Side-chain substitutions in a minibinder against phylloplanin

The surface of phylloplanin (from Petrosaviidae) covered by this binder was largely nonpolar, formed by leucines, valines and glycines from strands, loops and helices. The binder, a chain of 63 residues, lay across it with two helices. All structures and outcomes were computed, so every effect on binding should be read as a prediction.

Target sequence: MASKTLLLGVFILAFAGEFSVRAQLLGLGLVHINGTVHCSTGAPTAATPVFANAGVELRCGSGVVSRTTTNSNGVFDMTLGLVPSLLSTLLNDCKAAVSAPLSSCDATLPTGGMLQSPLELLSSAGGLLGLLNVVTSGFFLVN

Starting binder sequence: LSEEEREMIRMIIASLRGIVEDQREILSDLRNNDPGATQAIRFVELNIQGLEQLIAALEDLLN

Folding the sequences together gives this model.
């Protein structure tokens, strides 16, 4: 049972910071989709450089439904307003896609194809507040 | 509900309306520039519908 104090805590957290605000919103499907992109056609090694400042798109089928950009560490974080009933559709029908060619971060890599990764729900302590953290399971070049 | 709690709900509604507006822009772009992306269009349509229902429920709480 949620107490009045707990509901107020959820609302305060909604205004406290960008990474927690939408994920804490009543547990009603605010989703963080995050991951790291490497300059590689597949699974990276420890020596593989990150893919910095690359466009990342959330694609459901062929269409783009959200966009972000990797930072200087190749990390992206995409916040999506998602109703709970669409979570399984997101995980099953959508992928993260890198909109920049691999040749832009390493000229020896292919100019064609698109890095894509399936999504998976990270098992985390959601508690009464509900926090949906979705991660990319691994980027691979898809032609 | 206290006045502080009401103000927080109003700010959450405003944030949700911003998300809906972003999704409407994406939906318009899909319909105009990628109308064959039916899975994406349906996904965004359903998400907007659900977010609008959430906003309505929160507005009802304020009344």

Each variant carried one substitution and was compared with the template, the best design up to that point. The starting binder was the initial template.

The binder carrying Ala40→Leu was predicted to bind far more weakly than the template. Ala40, in the second helix, had rested against Gly63 in a target strand, whereas the leucine variant could not be placed reliably on the target. Glycine lets a helix approach very closely, so there was probably little room for more than a methyl group.

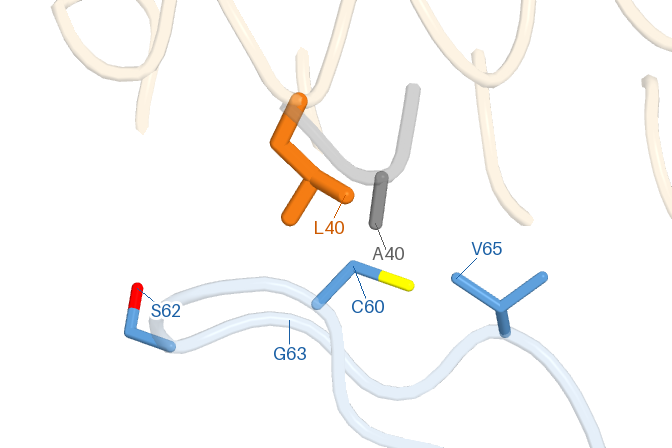
Ala40→Leu, with the old side chain in gray, the new one in orange and target residues Cys60, Ser62, Gly63 and Val65 in blue. Only one of the repeated predictions is pictured each time, with dashes for its possible hydrogen bonds; a bond that most other predictions lack is treated as absent in the text.

The Glu5→Arg variant was expected to be about as able to bind as the template. Glu5, early in the first helix, had no lasting contact with the target, while arginine formed a salt bridge with target Glu18. Exposed charge pairs compete with water and often add little, which may have applied here. Glu5 was retained.

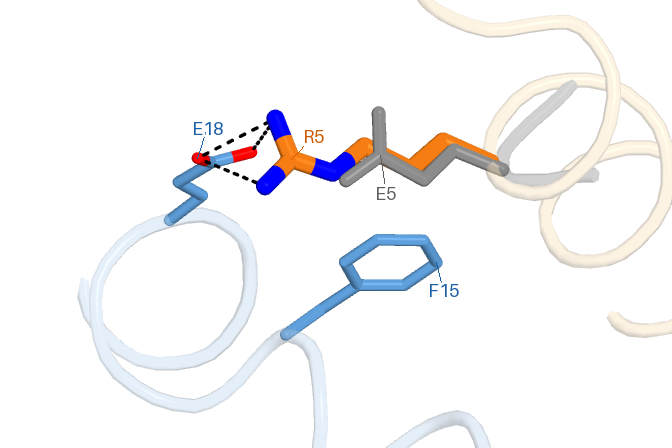
Glu5→Arg near target Phe15 and Glu18, with the old binder laid onto the new pose.

The Val44→Tyr mutant was modelled as binding less avidly than the template. Val44, in the second helix, had made a nonpolar contact with target Val65, and tyrosine left the binding arrangement uncertain. Its long ring and polar hydroxyl probably fitted poorly in a space suited to valine.

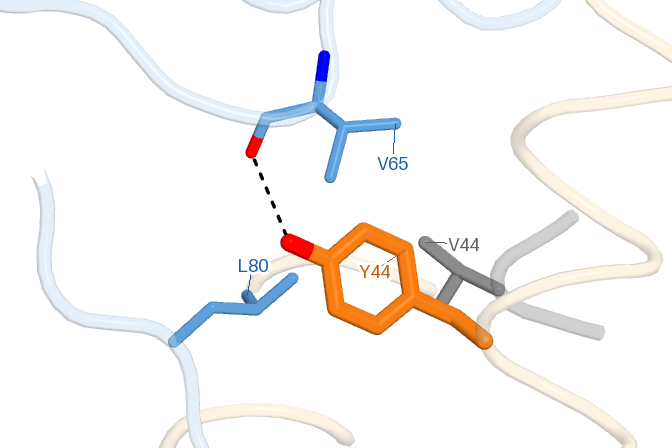
Val44→Tyr beside target Val65 and Leu80.

With Ala40→Met, the binder fell far short of the template in predicted binding. No dependable complex emerged to replace the close fit of alanine against target Gly63. Methionine is unbranched and flexible, yet it fared as leucine had, suggesting that the difficulty was size more than shape.

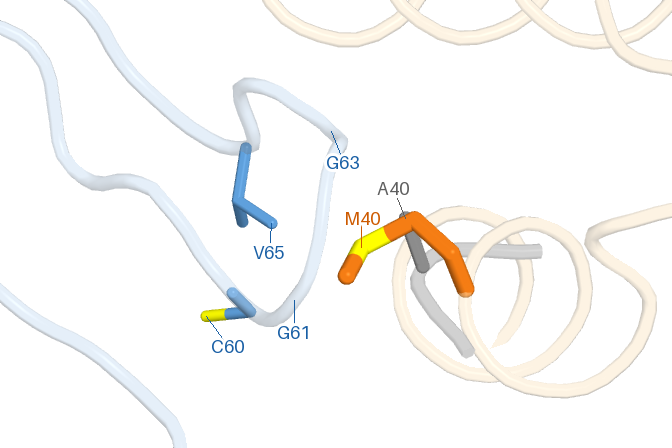
Ala40→Met beside target Cys60, Gly61, Gly63 and Val65.

The Leu16→Phe substitution was predicted to leave the binder better able to bind. Neither side chain at this first-helix position touched the target consistently, so direct contacts did not explain the gain. The variant became the template, and Phe16 was carried forward.

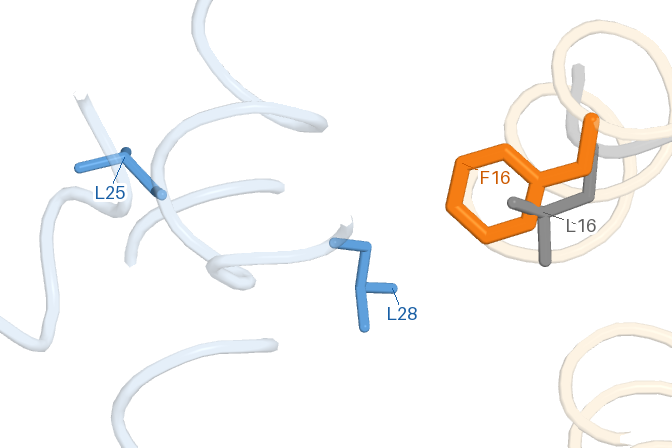
Leu16→Phe with target Leu25 and Leu28.

The Ser15→Ala mutant was expected to bind much as the new template did. The binder shifted on the target, but neither residue at this first-helix site made a persistent contact. Alanine generally favors a helix more than serine does, though no benefit was apparent, and Ser15 stayed.

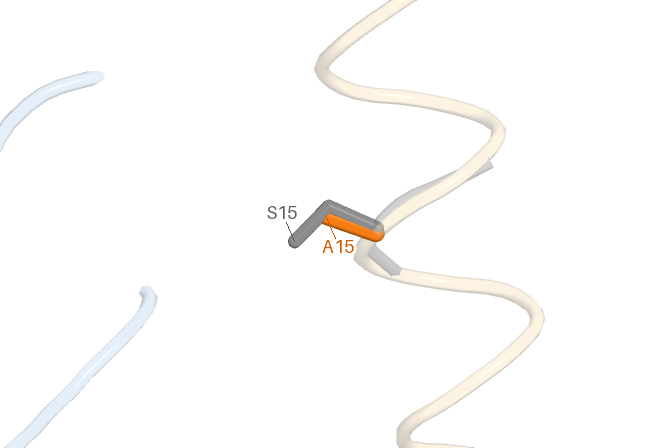
Ser15→Ala, with the old binder laid onto the new pose and no target residue close enough to be drawn.

The binder carrying Gln23→Ser roughly matched the template in computed binding. Gln23, in the first helix, had only grazed target Val65 and Leu80. With the shorter serine, those contacts disappeared and the binder moved. A polar amide at the edge of nonpolar side chains had presumably contributed little, and the template was unchanged.

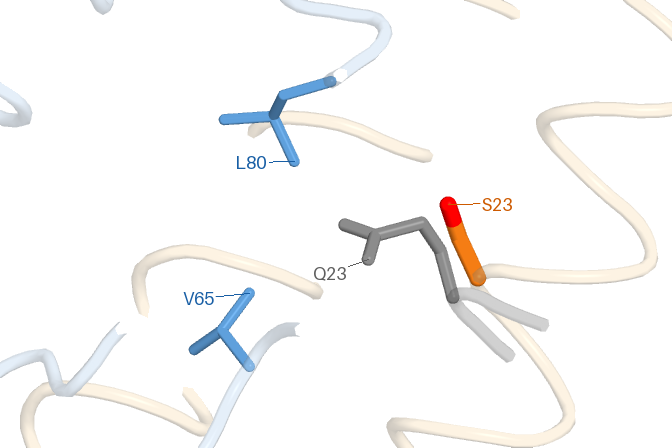
Gln23→Ser near target Val65 and Leu80.

The Leu54→Lys substitution left predicted binding about the same and was not kept. Leu54, in the second helix, had brushed target Leu28 and Val83. In a shifted pose, lysine made similarly faint contacts with target Leu25, Leu26, Gly27, Val83 and Pro84, while binder Met8 gained contact with target Phe19. Tolerance of a charge suggested that position 54 lay at the water-exposed rim of the interface.

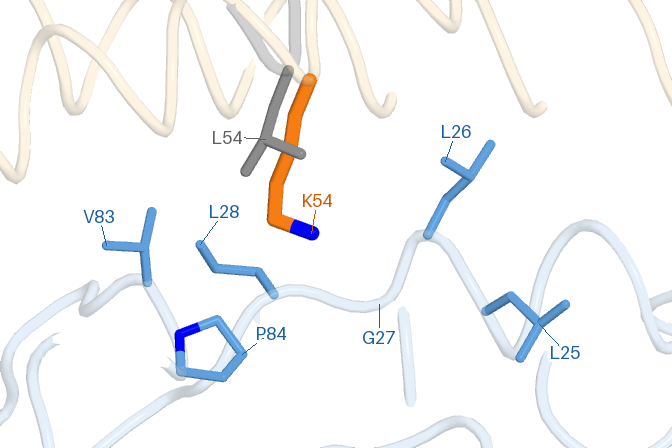
Leu54→Lys with target Leu25, Leu26, Gly27, Leu28, Val83 and Pro84.

The Ala40→Asn mutant was expected to bind far less avidly than the template. In this template, Ala40 both touched target Gly63 and shared a main-chain hydrogen bond with target Cys60. Asparagine gave no trustworthy placement. Although polar and fairly compact, it is still larger than alanine and probably prevented the two backbones from meeting.

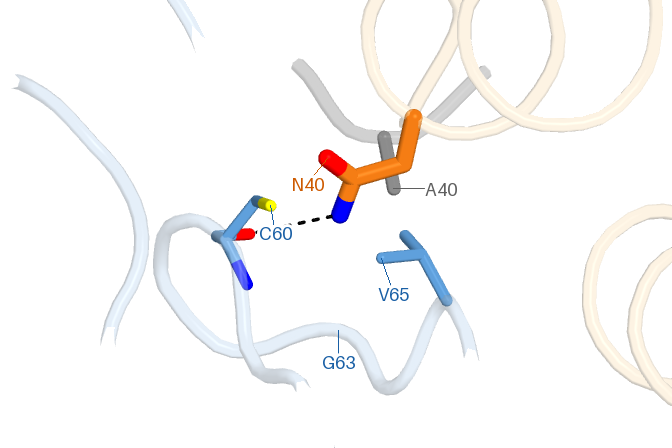
Ala40→Asn beside target Cys60, Gly63 and Val65.

With Leu30→Gln, the binder was about level with the template in predicted binding. Leu30, late in the first helix, had lain against target Gly63. Glutamine kept that contact, reached target Val64 and hydrogen-bonded to its backbone. As the binder shifted, its Gln23 bonded to the backbone of target Val65, and its Asp29 formed a salt bridge with target Arg67. However, binder Gln39 lost its packing and hydrogen bond with target Gly61, and binder Ala40 lost its bond to target Cys60. Gains and losses apparently cancelled, and Leu30 remained.

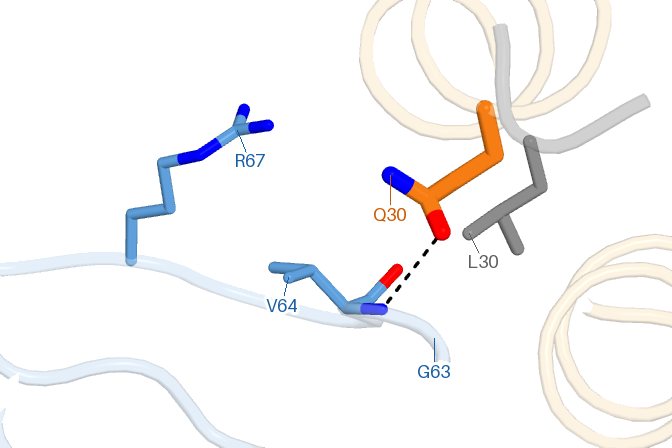
Leu30→Gln with target Gly63, Val64 and Arg67.

The Ala40→Met substitution, now made on the template containing Phe16, was predicted to leave the binder far less able to bind. Where alanine had met target Gly63 and bonded through its backbone to target Cys60, methionine again yielded no well-defined complex. Phe16 evidently did not offset the presumed crowding.

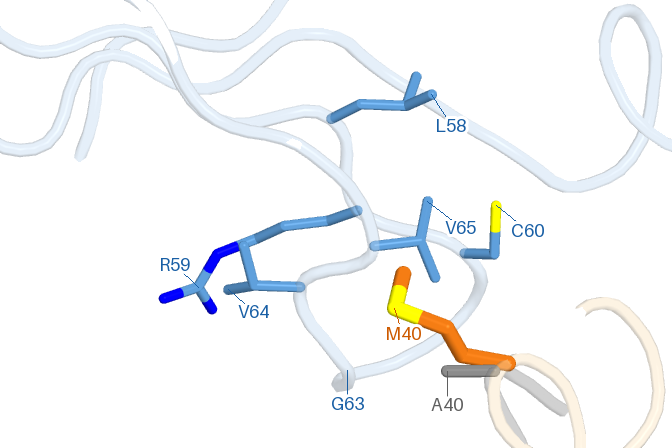
Ala40→Met near target Cys60, Gly63, Val64 and Val65, with the variant laid onto the earlier design's pose.

The Leu30→Phe mutant was modelled as binding far less avidly than the template. Leucine had touched target Gly63, but with phenylalanine the binder's position became uncertain. Since glutamine had been tolerated, the site seemed to accept either polarity in a medium-sized side chain while lacking room for a rigid ring.

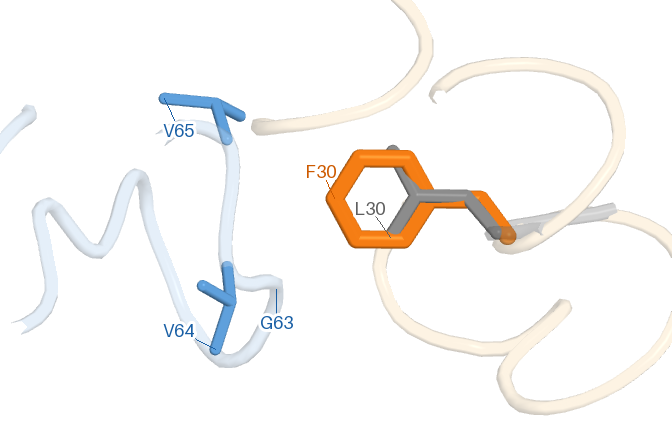
Leu30→Phe near target Gly63, Val64 and Val65, with the variant laid onto the earlier design's pose.

The binder carrying Phe43→Asn greatly underperformed the template in predicted binding. Phe43 had projected from the second helix into a nonpolar pocket lined by target Cys60, Val65, Leu82, Leu86, Thr89, Leu90 and Cys94. The asparagine variant had no reliable binding mode. A short amide probably could neither fill this pocket nor repay the cost of shedding its water.

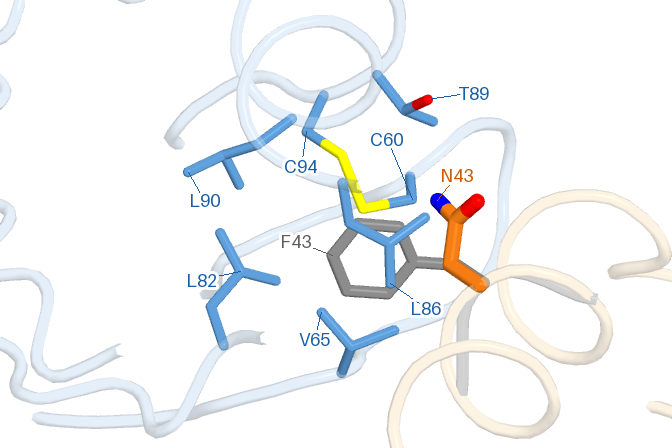
Phe43→Asn among target Cys60, Val65, Leu82, Leu86, Thr89, Leu90 and Cys94, with the variant laid onto the earlier design's pose.

The Gln23→Phe variant was expected to be better able to bind than the template. Whereas glutamine had only skimmed target Val65 and Leu80, phenylalanine settled against Leu80. The pose changed, bringing binder Ala40 against target Cys60 and breaking the hydrogen bond from binder Gln39 to target Gly61. Together with the neutral serine result, this suggested that the ring covered nonpolar surface that neither polar residue had used well. Phe23 joined Phe16 in the template.

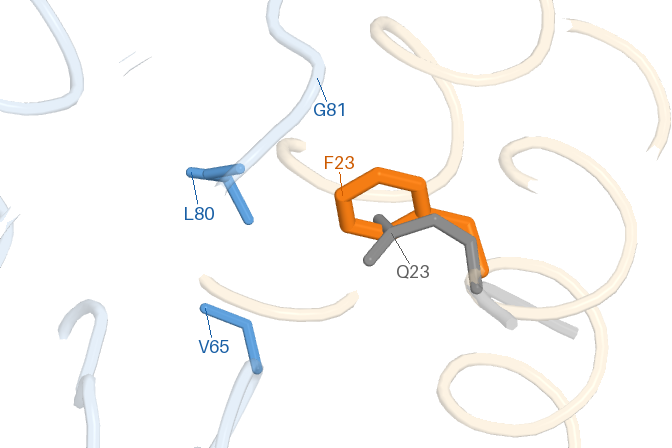
Gln23→Phe beside target Val65, Leu80 and Gly81.

The Leu51→Phe mutant was predicted to bind more avidly than that template. Leu51, in the second helix, had contacted target Val83, and phenylalanine extended the contact over target Gly29, Gly81 and Leu82. In the adjusted pose, binder Phe23 also reached target Gly81, although binder Asn47 no longer pressed against target Leu82. Glycines leave flat stretches of backbone exposed, which a planar ring may have covered better than leucine could. Phe51 was carried forward.

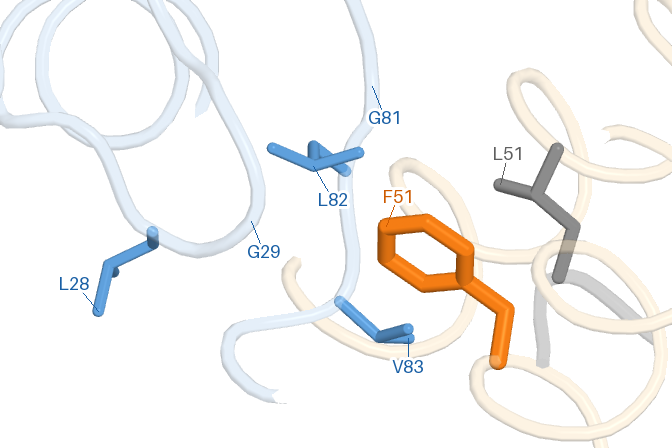
Leu51→Phe with target Leu28, Gly29, Gly81, Leu82 and Val83.

With Phe51→Tyr, the binder fell below the updated template in computed binding. Tyrosine stayed against target Gly81, Leu82 and Val83 and added a hydrogen bond to the Leu82 backbone, but lost contact with target Gly29. The new bond may not have made up for the lost packing and the cost of taking a hydroxyl out of water. Phe51 was retained.

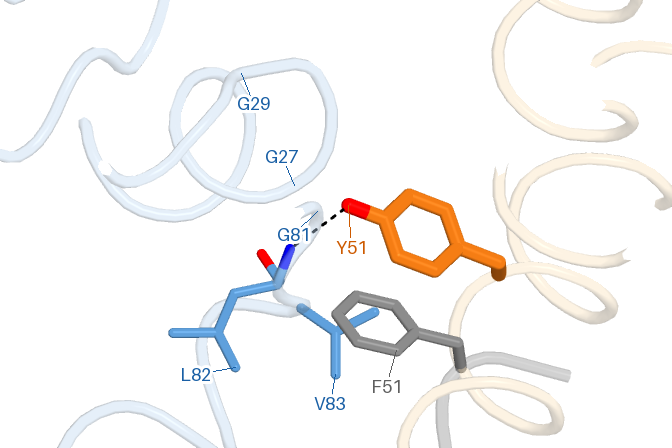
Phe51→Tyr with target Gly27, Gly29, Gly81, Leu82 and Val83.

The Met11→Glu substitution was predicted to leave the binder about as able to bind as before. Met11, in the first helix, had no stable target contact, and glutamate only just reached target Leu26. Binder Ala40 lost its packing against target Cys60 without evident cost. The new charge probably remained in water, and the substitution was not adopted.

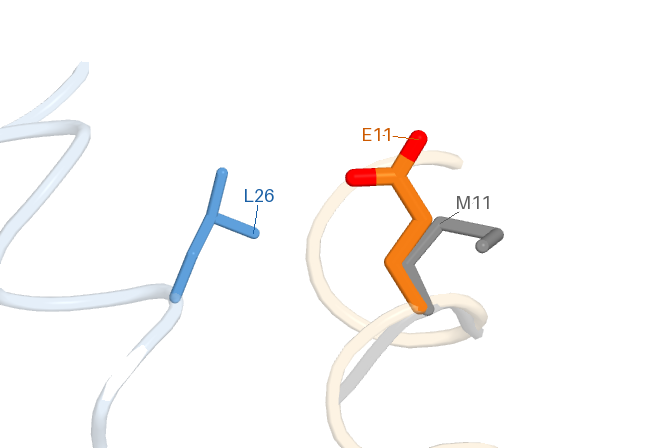
Met11→Glu near target Leu26, with the old binder laid onto the new pose.

The Phe43→Val mutant was expected to bind far less avidly than the template. Valine still touched target Cys60 and Val65 but no longer reached target Leu82, Leu86 or Leu90. The binder moved, and although its Gln39 gained contact with target Asp93, its Ile19 and Phe23 left target Gly81 and its Asn47 lost a hydrogen bond to target Val83. Read alongside the asparagine variant, this implied that nonpolar character alone was insufficient and that the pocket also needed a large side chain.

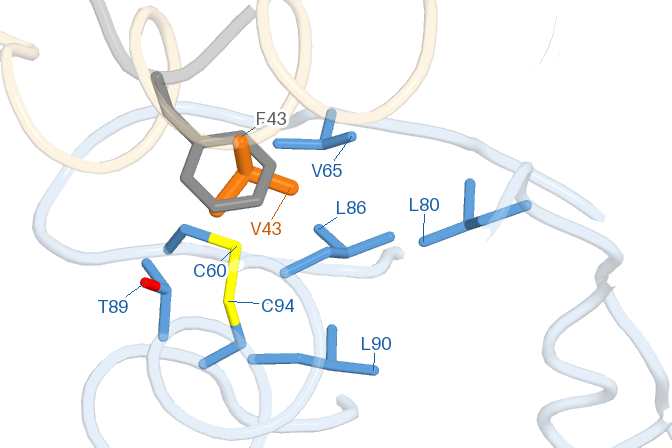
Phe43→Val among target Cys60, Val65, Leu80, Leu86, Thr89, Leu90 and Cys94.

The best design overall was Leu16→Phe + Gln23→Phe + Leu51→Phe. It was predicted to bind far better than the starting binder, and its interface was modelled with confidence. In this complex, binder Phe16 lay against target Leu28, a contact it had not held steadily when introduced.

Final binder sequence: LSEEEREMIRMIIASFRGIVEDFREILSDLRNNDPGATQAIRFVELNIQGFEQLIAALEDLLN

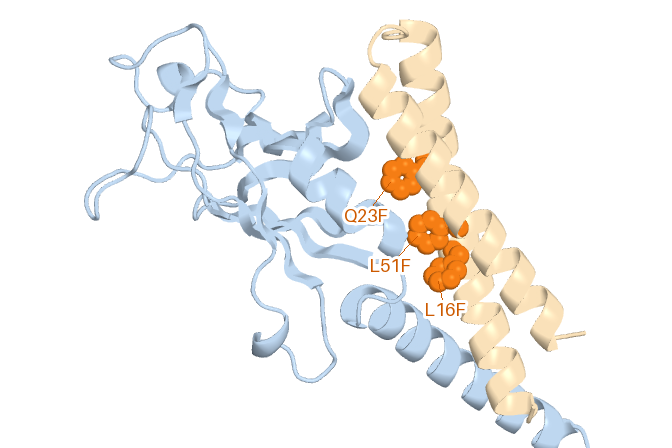
The whole final complex, with the target in pale blue, the binder in pale orange and the side chains of Leu16→Phe + Gln23→Phe + Leu51→Phe as orange spheres.

Taken together, the predictions favored a mostly nonpolar binder face centered on Phe43, whose ring occupied the pocket between target Cys60, Val65, Leu82, Leu86 and Leu90. They also favored phenylalanine at position 16, at position 23 over target Leu80 and Gly81, and at position 51 over target Gly29 and Gly81 to Val83. Aliphatic side chains at binder positions 12, 19, 26, 44 and 46 completed the packing. The amides of binder Gln39 and Asn47 bonded to the target backbone, although neither was tested by substitution.

Near target Gly63 and Val65, the predictions favored restraint in size: alanine at binder position 40, leucine or glutamine at 30, and valine at 44. The changes tried at positions 5, 11, 15 and 54 made little difference. The choices to avoid, as modelled, were a larger residue at 40, an aromatic ring at 30 or 44, a small side chain at 43 and a hydroxyl on the ring at 51.